# Shaping a minibinder for Vibrio cholerae Blc

The starting design was an 86-residue helical minibinder aimed at Blc, an outer membrane lipoprotein from Vibrio cholerae serotype O1.

Target sequence: CLGMPESVKPVSDFELNNYLGKWYEVARLDHSFERGLSQVTAEYRVRNDGGISVLNRGYSEEKGEWKEAEGKAYFVNGSTDGYLKVSFFGPFYGSYVVFELDRENYSYAFVSGPNTEYLWLLSRTPTVERGILDKFIEMSKERGFDTNRLIYVQQQ

Starting binder: SFFYREAKEIMVAALLDAEAYLEKAGFGVAPDLDVDVDDLDEAEMRSYMKRVVEDDPDLTDEQVDNLSLDELKRLYREVLEEVRAQ

Modelled complex:
């Protein structure tokens, strides 16, 4: 099932057009599907069917090569609610919940998956200011994520 | 049938193999396999099955397309049941 941690709530008044384009993954809770990857990015564009195309890229230091995955995303509760579902594998979707967002410039976003094992800090820039990082850690800890396990992604 | 059993085995293996899943799914994905097959999109089910079986020389896209919707759903239910039993 789709879902989110109990204390995670999607942002309201989400504006998709401001969220499109490239995002750098600045921090993550690690999983096998991106373990060992650096320079991780996601790029979002509108699909012809009204959904969102997702292109994830990361560099494998072990193999010396770039990895890519193409997926698709759709809003779960309507286009102004920051709760999406994403699929890279046919009919199987996972939660993508934006629970904090730079409302003015859309320069950073805090994203949860379906439970407290899935957490990302996304930014338009490869690094973020300390204040934003501190905010991310504080808000994530308050919501039950184990921030001691965060991986800070090498972007340069 | 031969196709049905082979496709089922390959699909079970693909979903259980974390490394193969990682390469196909990419990153930033948390797939939910606790789903009701009746809620899945038929075209997506066929497309995914075609991708999963594509490396097997004995299995074809036409065979996937020839499954009735009832057969397709039954196959997916059996796959998910076996994966969940792990």
């Amino acid at each position: 099932c789709l879902g989110m941690p109990e204390s995670v709530k999607p942002v309201s008044d989400f504006e998709l057009n401001n969220y499109l384009g490239k995002w750098y993954e600045v921090a993550r809770l690690d999983h096998s599907f991106e373990r060992g990857l650096s320079q991780v990015t996601a790029e979002y564009r509108v699909r012809n069917d009204g959904g969102i195309s997702v292109l994830n890229r990361g560099y494998s230091e072990e193999k010396g090569e770039w990895k890519e995955a193409e997926g698709k995303a759709y809003f779960v509760n309507g286009s102004t609610d920051g709760y999406l579902k994403v699929s890279f594998f046919g009919p199987f979707y996972g939660s993508y919940v934006v629970f904090e967002l730079d409302r003015e410039n859309y320069s950073y976003a805090f994203v949860s998956g379906p439970n407290t094992e899935y957490l990302w800090l996304l930014s338009r820039t490869p690094t973020v200011e300390r204040g934003i990082l501190d905010k991310f850690i504080e808000m994530s800890k308050e919501r039950g994520f184990d921030t001691n396990r965060l991986i800070y992604v090498q972007q340069q | 049938s031969f196709f049905y059993r082979e496709a089922k085995e390959i699909m079970v293996a693909a979903l259980l193999d974390a490394e193969a899943y990682l390469e196909k799914a990419g990153f930033g994905v948390a797939p939910d396999l606790d789903v009701d097959v009746d809620d899945l999109d038929e075209a997506e089910m066929r497309s995914y099955m075609k991708r999963v079986v594509e490396d097997d020389p004995d299995l074809t896209d036409e065979q996937v397309d020839n499954l009735s919707l009832d057969e397709l759903k039954r196959l997916y239910r059996e796959v998910l049941e076996e994966v969940r039993a792990q």

Every structure and binding outcome here was computed, not measured.

The binder sat around an exposed Blc loop made of Phe89, Gly90, Pro91 and Phe92. Its first helix leaned on that loop's Phe89, its second ran along the loop, and its fourth met Phe92. Nearby, binder Glu44 formed a salt bridge with target Lys72. The long loop after the binder's first helix reached further, placing Phe27 against target Leu37, Val40 and Asn56, and hydrogen bonding through Asp32 to the backbone of target Cys1, Leu2 and Tyr93.

Each variant made swaps in the current lead, the best binder up to that point.

## 1. Gly26Leu, Leu40Tyr and Glu44Gln

In the binder's long loop, Gly26 grazed target Phe33 and Ala69, and Leu40 rested on target Pro91. Glu44, in helix 2, paired with target Lys72 and hydrogen bonded to Tyr93.

The variant was predicted to bind far worse and was dropped. No reliable pose emerged. Glutamine cannot keep a salt bridge, and the two bulkier residues may have crowded the loop, but these effects could not be separated.

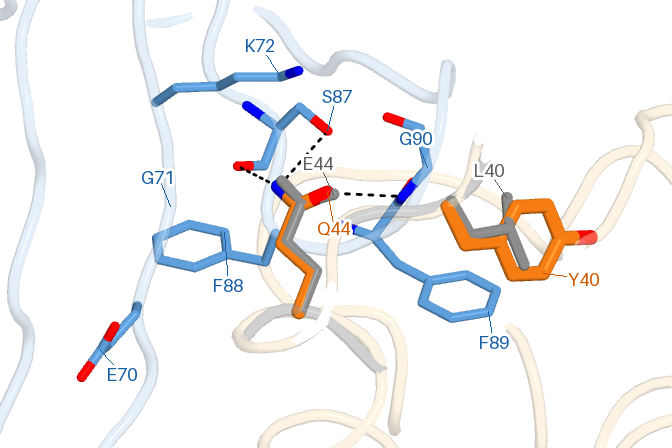
Glu44Gln and Leu40Tyr near target Lys72, Phe88 and Phe89, with the old binder laid onto the new pose (old side chains gray, new ones orange, target residues blue). These views use one predicted model apiece and draw its polar contacts as dashes; the discussion ignores those that don't recur across predictions.

## 2. Leu22Lys, Tyr48His and Val53Ile

Leu22, in helix 1, touched target Phe33. In helix 2, Tyr48 lay along target Phe89 through Phe92, while Val53 had no lasting contact with Blc.

In the prediction, this looked like neither a better nor a worse binder than the current lead, which stayed. Lys22 still touched target Phe33 and hydrogen bonded to the Ser32 backbone, and His48 kept the tyrosine's partners. A lysine's hydrocarbon stem and a smaller ring were apparently adequate substitutes.

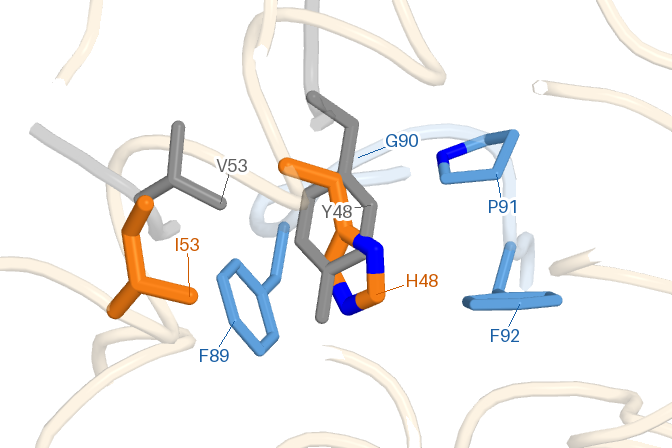
Tyr48His and Val53Ile, shown with target Phe89 through Phe92.

## 3. Tyr48His and Tyr76Phe

Both tyrosines touched target Phe92, with Tyr76 reaching it from helix 4.

With these swaps, predicted affinity stayed about where it was, and neither was kept. The pose shifted and His48 lost target Phe92, while Phe76 held on to it. That suggests the ring at position 76 mattered more than the hydroxyl.

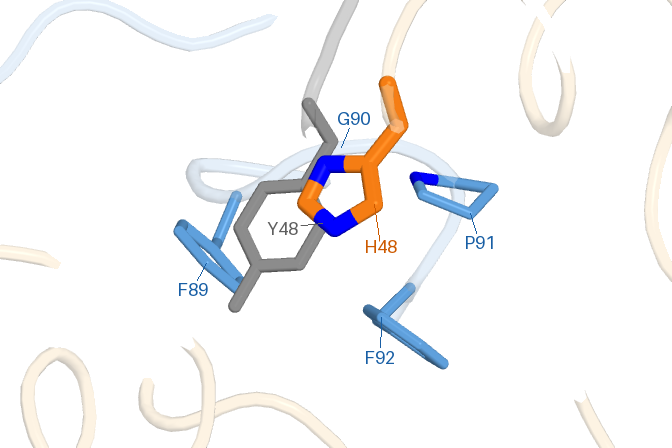
Tyr48His beside target Phe89, Gly90, Pro91 and Phe92.

## 4. Phe27Ala, Leu33Val and Tyr48Ser

Loop residue Phe27 nestled among target Glu34, Leu37, Val40, Asn56 and Arg57. Leu33, further along, touched target Phe92, and Tyr48 covered Blc's exposed loop.

The variant's modelled engagement with Blc faded, and it was discarded without a dependable pose to inspect. All three swaps shrank side chains at the interface, so lost nonpolar packing is a plausible cause.

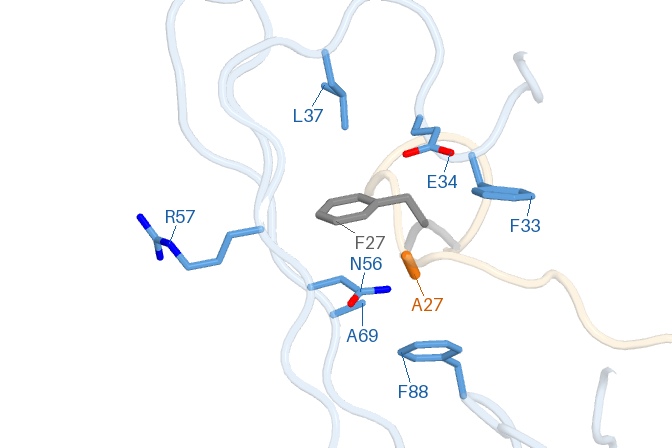
Phe27Ala with target Phe33, Leu37, Asn56 and Arg57.

## 5. Leu22Ala and Ala30Pro

Leu22 leaned from helix 1 onto target Phe33, and Ala30, in the long loop, touched target Tyr118.

The prediction flagged an affinity gain, and this variant became the current lead. Ala22 still reached target Phe33, while Pro30 kept target Tyr118 and added Phe33 and Pro114. Proline restricts the backbone and packs well against aromatic rings, which may explain the gain, although the two swaps were not tested separately.

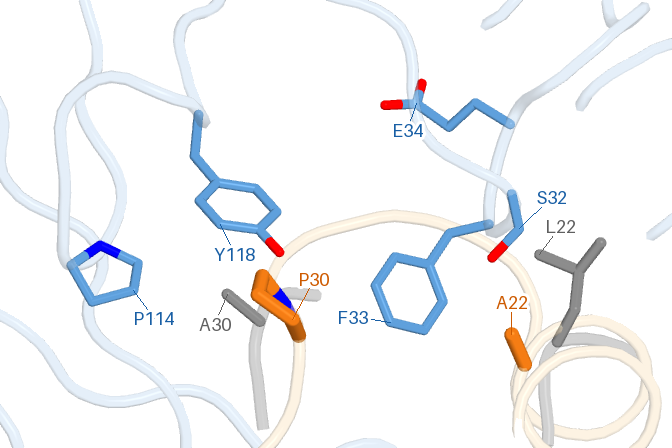
Ala30Pro and Leu22Ala with target Phe33, Pro114 and Tyr118.

## 6. Val29Pro, Pro30Ala and Tyr48His

Loop residue Val29 sat on Gly94, Ser95 and Trp120 in Blc's strands. Pro30 met target Phe33, Pro114 and Tyr118, and Tyr48 lay along the exposed loop.

The variant was predicted to bind about as well, leaving the current lead in place. Pro29 touched only target Gly94, Ala30 only Tyr118, and His48 lost Phe92. Gains elsewhere, including a hydrogen bond from binder Asp34 to the backbone of target Cys1, may have compensated.

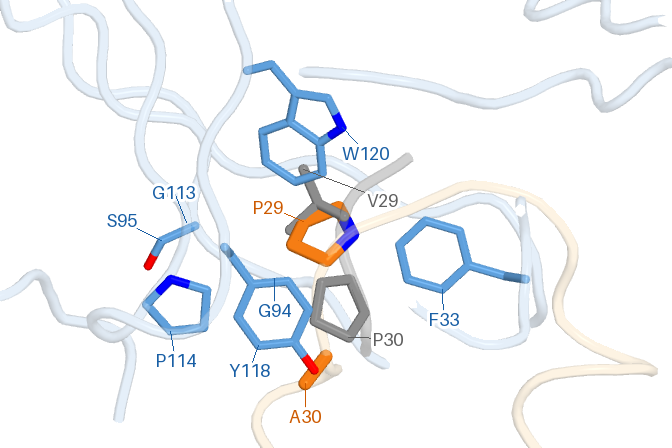
Val29Pro and Pro30Ala with target Gly94, Pro114, Tyr118 and Trp120.

## 7. Ala22Lys and Tyr48His

Ala22 touched target Phe33, and Tyr48 spanned target Phe89 through Phe92.

As modelled, this binder looked no better or worse than the current lead and was not kept. Lys22 again bonded to the backbone of target Ser32, but it also approached target Lys67, where repulsion may have offset the benefit. His48 kept all its partners except Phe92.

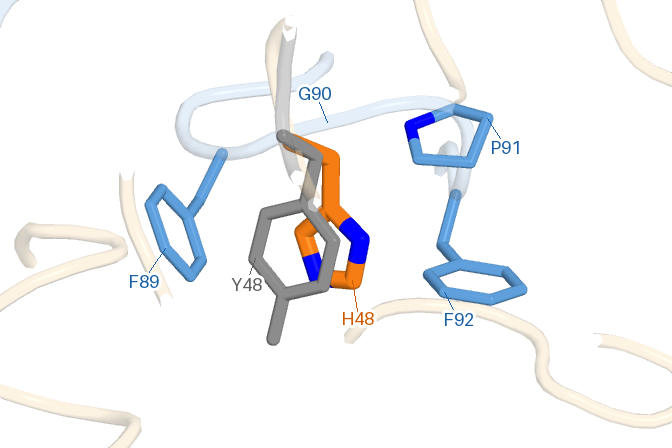
Tyr48His against the target loop from Phe89 to Phe92.

## 8. Glu6Arg, Val29Pro and Pro30Ala

Glu6, in helix 1, had no regular partner on Blc. Val29 rested on target Gly94, Ser95 and Trp120, and Pro30 on Phe33, Pro114 and Tyr118.

With these swaps, computed affinity fell, and the current lead stood. Pro29 moved to target Phe33 and Phe88, Ala30 made only glancing contact, and binder Asp32 let go of target Cys1. The same loop swaps were tolerated in variant 6, so adding Arg6 or lacking His48 presumably mattered. Arg6 made no steady contact that would explain it.

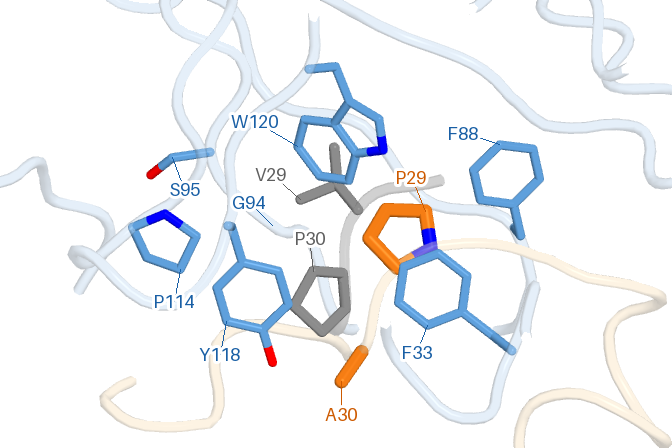
Val29Pro and Pro30Ala with target Phe33, Phe88, Tyr118 and Trp120.

## 9. Tyr21Trp, Val29Lys and Pro30Phe

Tyr21, in helix 1, pressed on target Phe89, while Val29 and Pro30 covered the patch around target Trp120 and Tyr118.

Predicted engagement weakened, and the variant was set aside. In a shifted pose, Trp21 met target Ala69, Lys29 lay against Phe88 and Trp120, and Phe30 spread across Blc's strands, including Val86, Tyr96 and Trp120. Those broad contacts may not have repaid the cost of moving the binder and placing a charge among aromatic rings.

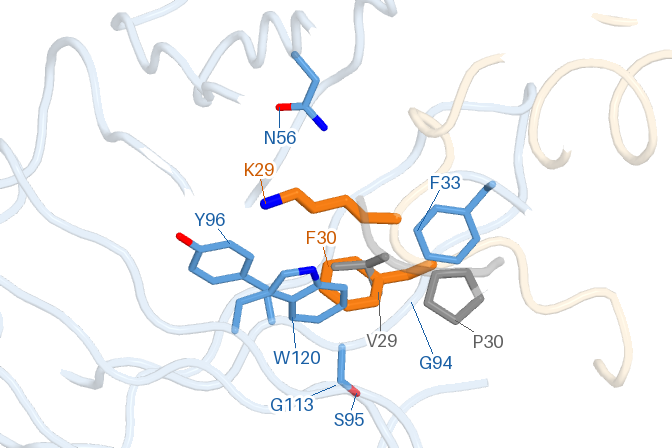
Pro30Phe and Val29Lys with target Gly94, Tyr96 and Trp120.

## 10. Tyr21Val, Ala25Tyr and Pro31Ile

Tyr21 and Ala25 in helix 1 and Pro31 in the loop all touched target Phe89. Pro31 also reached target Phe92.

The computation flagged a probable, though uncertain, affinity loss, and nothing was carried forward. The pose shifted: Val21 lost steady contact, Tyr25 lay against target Lys63 and Lys67, and Ile31 only brushed target Ser32 and Tyr118. Breaking up the cluster around Phe89 may have hurt, even though binder Leu15 and Ala18 moved onto it.

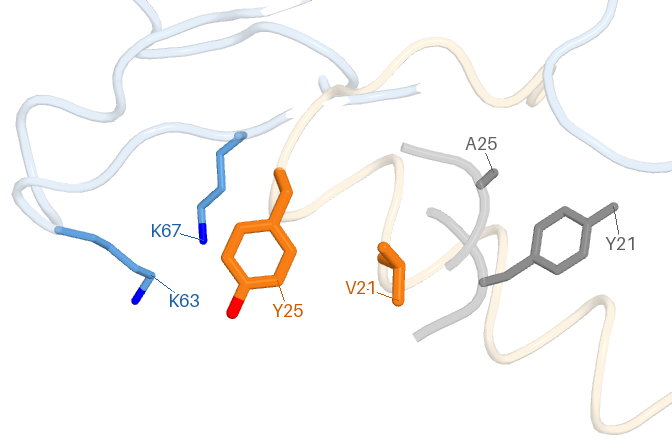
Ala25Tyr and Tyr21Val with target Lys63 and Lys67, the old binder overlaid on the new pose.

## 11. Val29Pro, Tyr48His and Val53Ile

Val29 touched target Gly94, Ser95 and Trp120, Tyr48 lined the exposed loop, and Val53 had no consistent contact.

This variant was predicted to bind slightly better and became the current lead. Pro29 settled on target Trp120 and His48 on Phe89 through Pro91. Ile53 stayed off the interface, but its neighbors Arg51 and Val52 gained contact with target Phe89. Unlike variants 6 and 8, this one kept Pro30, and consecutive prolines at 29 to 31 may have steadied the loop.

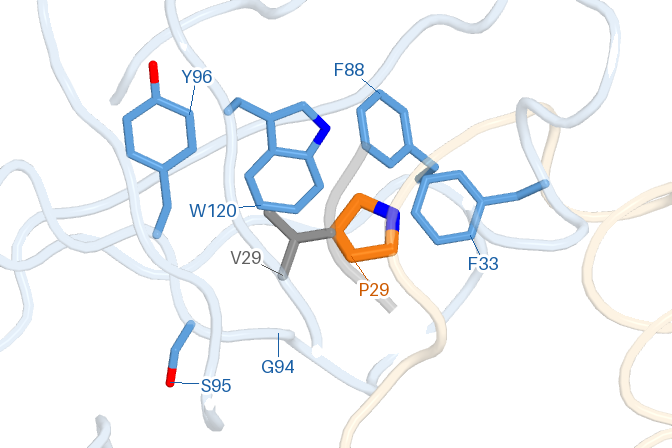
Val29Pro with target Gly94, Ser95, Tyr96 and Trp120.

## 12. Ala25Ser, Glu44Asp and Glu54Lys

Ala25 now only skimmed target Phe88 and Phe89. Glu44 bonded to target Lys72 and Tyr93, while Glu54, also in helix 2, had no steady partner on Blc.

The modelled binder looked about level with the current lead and did not replace it. Ser25 remained marginal and Lys54 uninvolved. Asp44 preserved both the salt bridge and the hydrogen bond, suggesting that a shorter acid could do the same job.

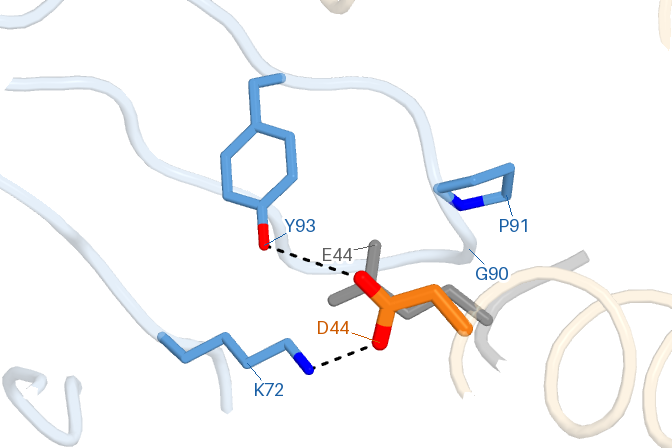
Glu44Asp with target Lys72, Pro91 and Tyr93.

## 13. Ala25Met, Gly28Val and His48Ile

Ala25 hardly reached target Phe88 and Phe89, and loop residue Gly28 only grazed target Phe33 and Phe88. His48 lay on target Phe89 through Pro91.

With these swaps, predicted affinity rose, making this the current lead. Met25 stretched along target Lys67, Glu68 and Ala69, Val28 packed against Phe88, and Ile48 kept Phe89 and Gly90. Filling two loose spots with nonpolar side chains probably helped, though no swap can take sole credit.

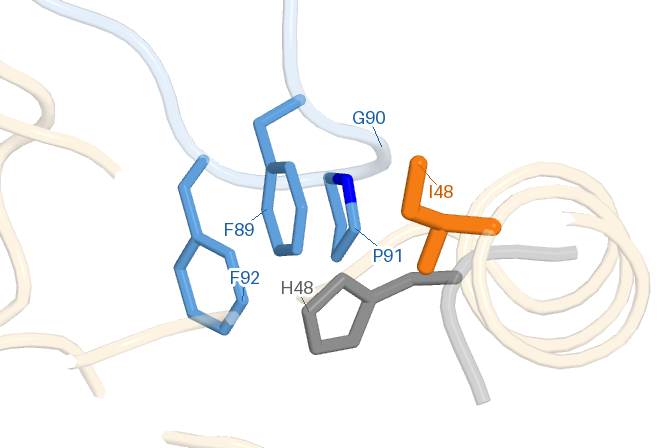
His48Ile beside target Phe89 through Phe92.

## 14. Glu6Arg, Val28Gly and Asn66Ala

Val28 rested on target Phe88. Neither Glu6 in helix 1 nor Asn66 in helix 3 held a contact with Blc.

Computed engagement faded, so the current lead stayed. Gly28 only brushed target Phe33 and Phe88, and binder Phe27 and Asp32 lost hydrogen bonds to target Asn56 and Cys1, respectively. Glycine may have loosened the loop. Arg6 and Ala66 remained off the interface, but both variants carrying Arg6 fared worse, so an indirect effect is possible.

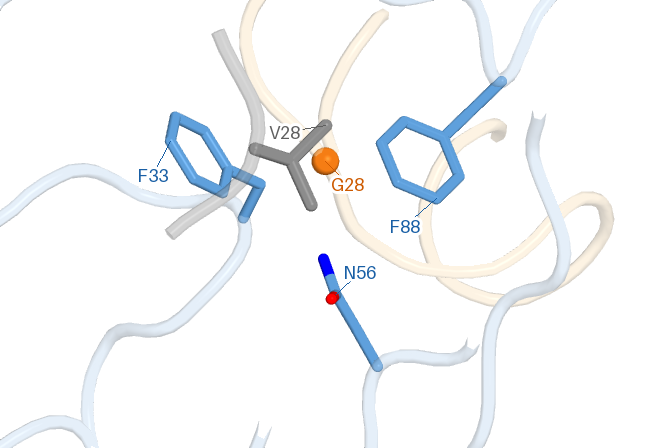
Val28Gly with target Phe33, Asn56 and Phe88.

## 15. Phe27Ser, Pro30Met and Met45Val

Phe27 by now sat against target Tyr96, Trp120 and Leu122, with backbone hydrogen bonds to target Glu25 and Asn56. Pro30 touched target Pro114 and Tyr118, and Met45, in helix 2, touched target Pro91.

The prediction flagged a large affinity loss, and the variant was dropped. It could not be placed on Blc with confidence. As in variant 4, removing the Phe27 ring is a likely contributor, though other swaps accompanied it both times.

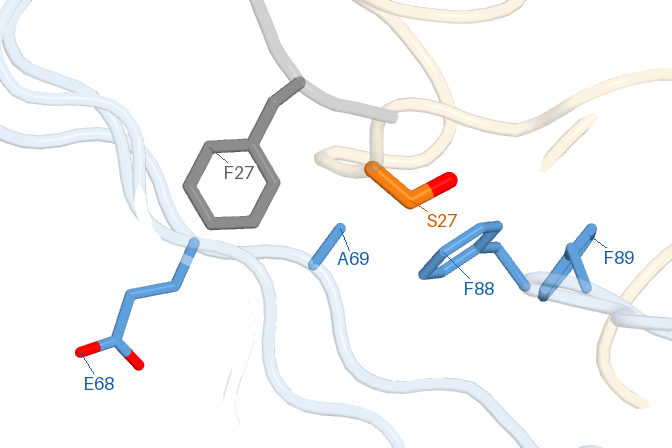
Phe27Ser with target Glu68, Ala69, Phe88 and Phe89, the old binder overlaid on the new pose.

## The final design and what Blc wants

The best design was variant 13, carrying Leu22Ala, Ala25Met, Gly28Val, Val29Pro, Ala30Pro, Tyr48Ile and Val53Ile relative to the start. It was predicted to bind far better than the starting design, with moderate confidence in its interface.

Final binder: SFFYREAKEIMVAALLDAEAYAEKMGFVPPPDLDVDVDDLDEAEMRSIMKRVIEDDPDLTDEQVDNLSLDELKRLYREVLEEVRAQ

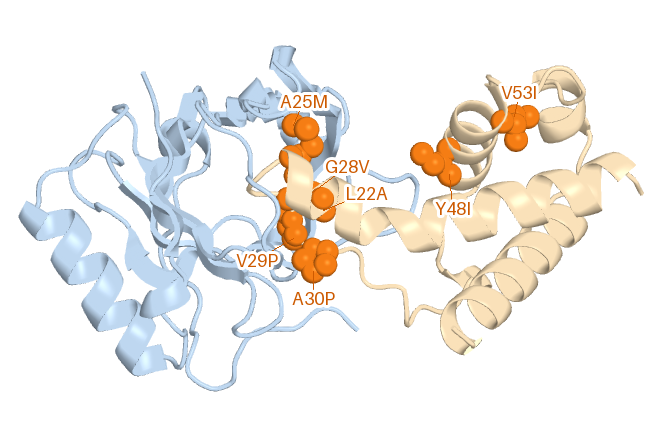
The final complex, with Blc pale blue, the binder pale orange and side chains that differ from the start as orange spheres.

The predictions favor a nonpolar, proline-rich binder loop lying against Blc's aromatic residues. That means a large ring at position 27 for target Tyr96, Trp120 and Leu122, valine at 28 for target Phe88, and prolines at 29 to 31 for target Trp120, Tyr118 and Phe92. Binder Asp32 adds hydrogen bonds to Blc's backbone, and methionine at 25 reaches the strand from target Lys67 to Ala69.

They also favor hydrophobic cover for Blc's Phe89 to Phe92 loop, supplied by binder residues including Leu15, Leu33, Leu40, Met45, Ile48, Tyr76 and Leu80. Position 48 accepted tyrosine, histidine or isoleucine, and either acid at 44 paired with target Lys72 and Tyr93.

The warnings all come from combined swaps. The predictions disfavored variants that shrank Phe27, returned 28 to glycine, put lysine at 29 or bulk at 30, removed the charge at 44, or introduced arginine at 6.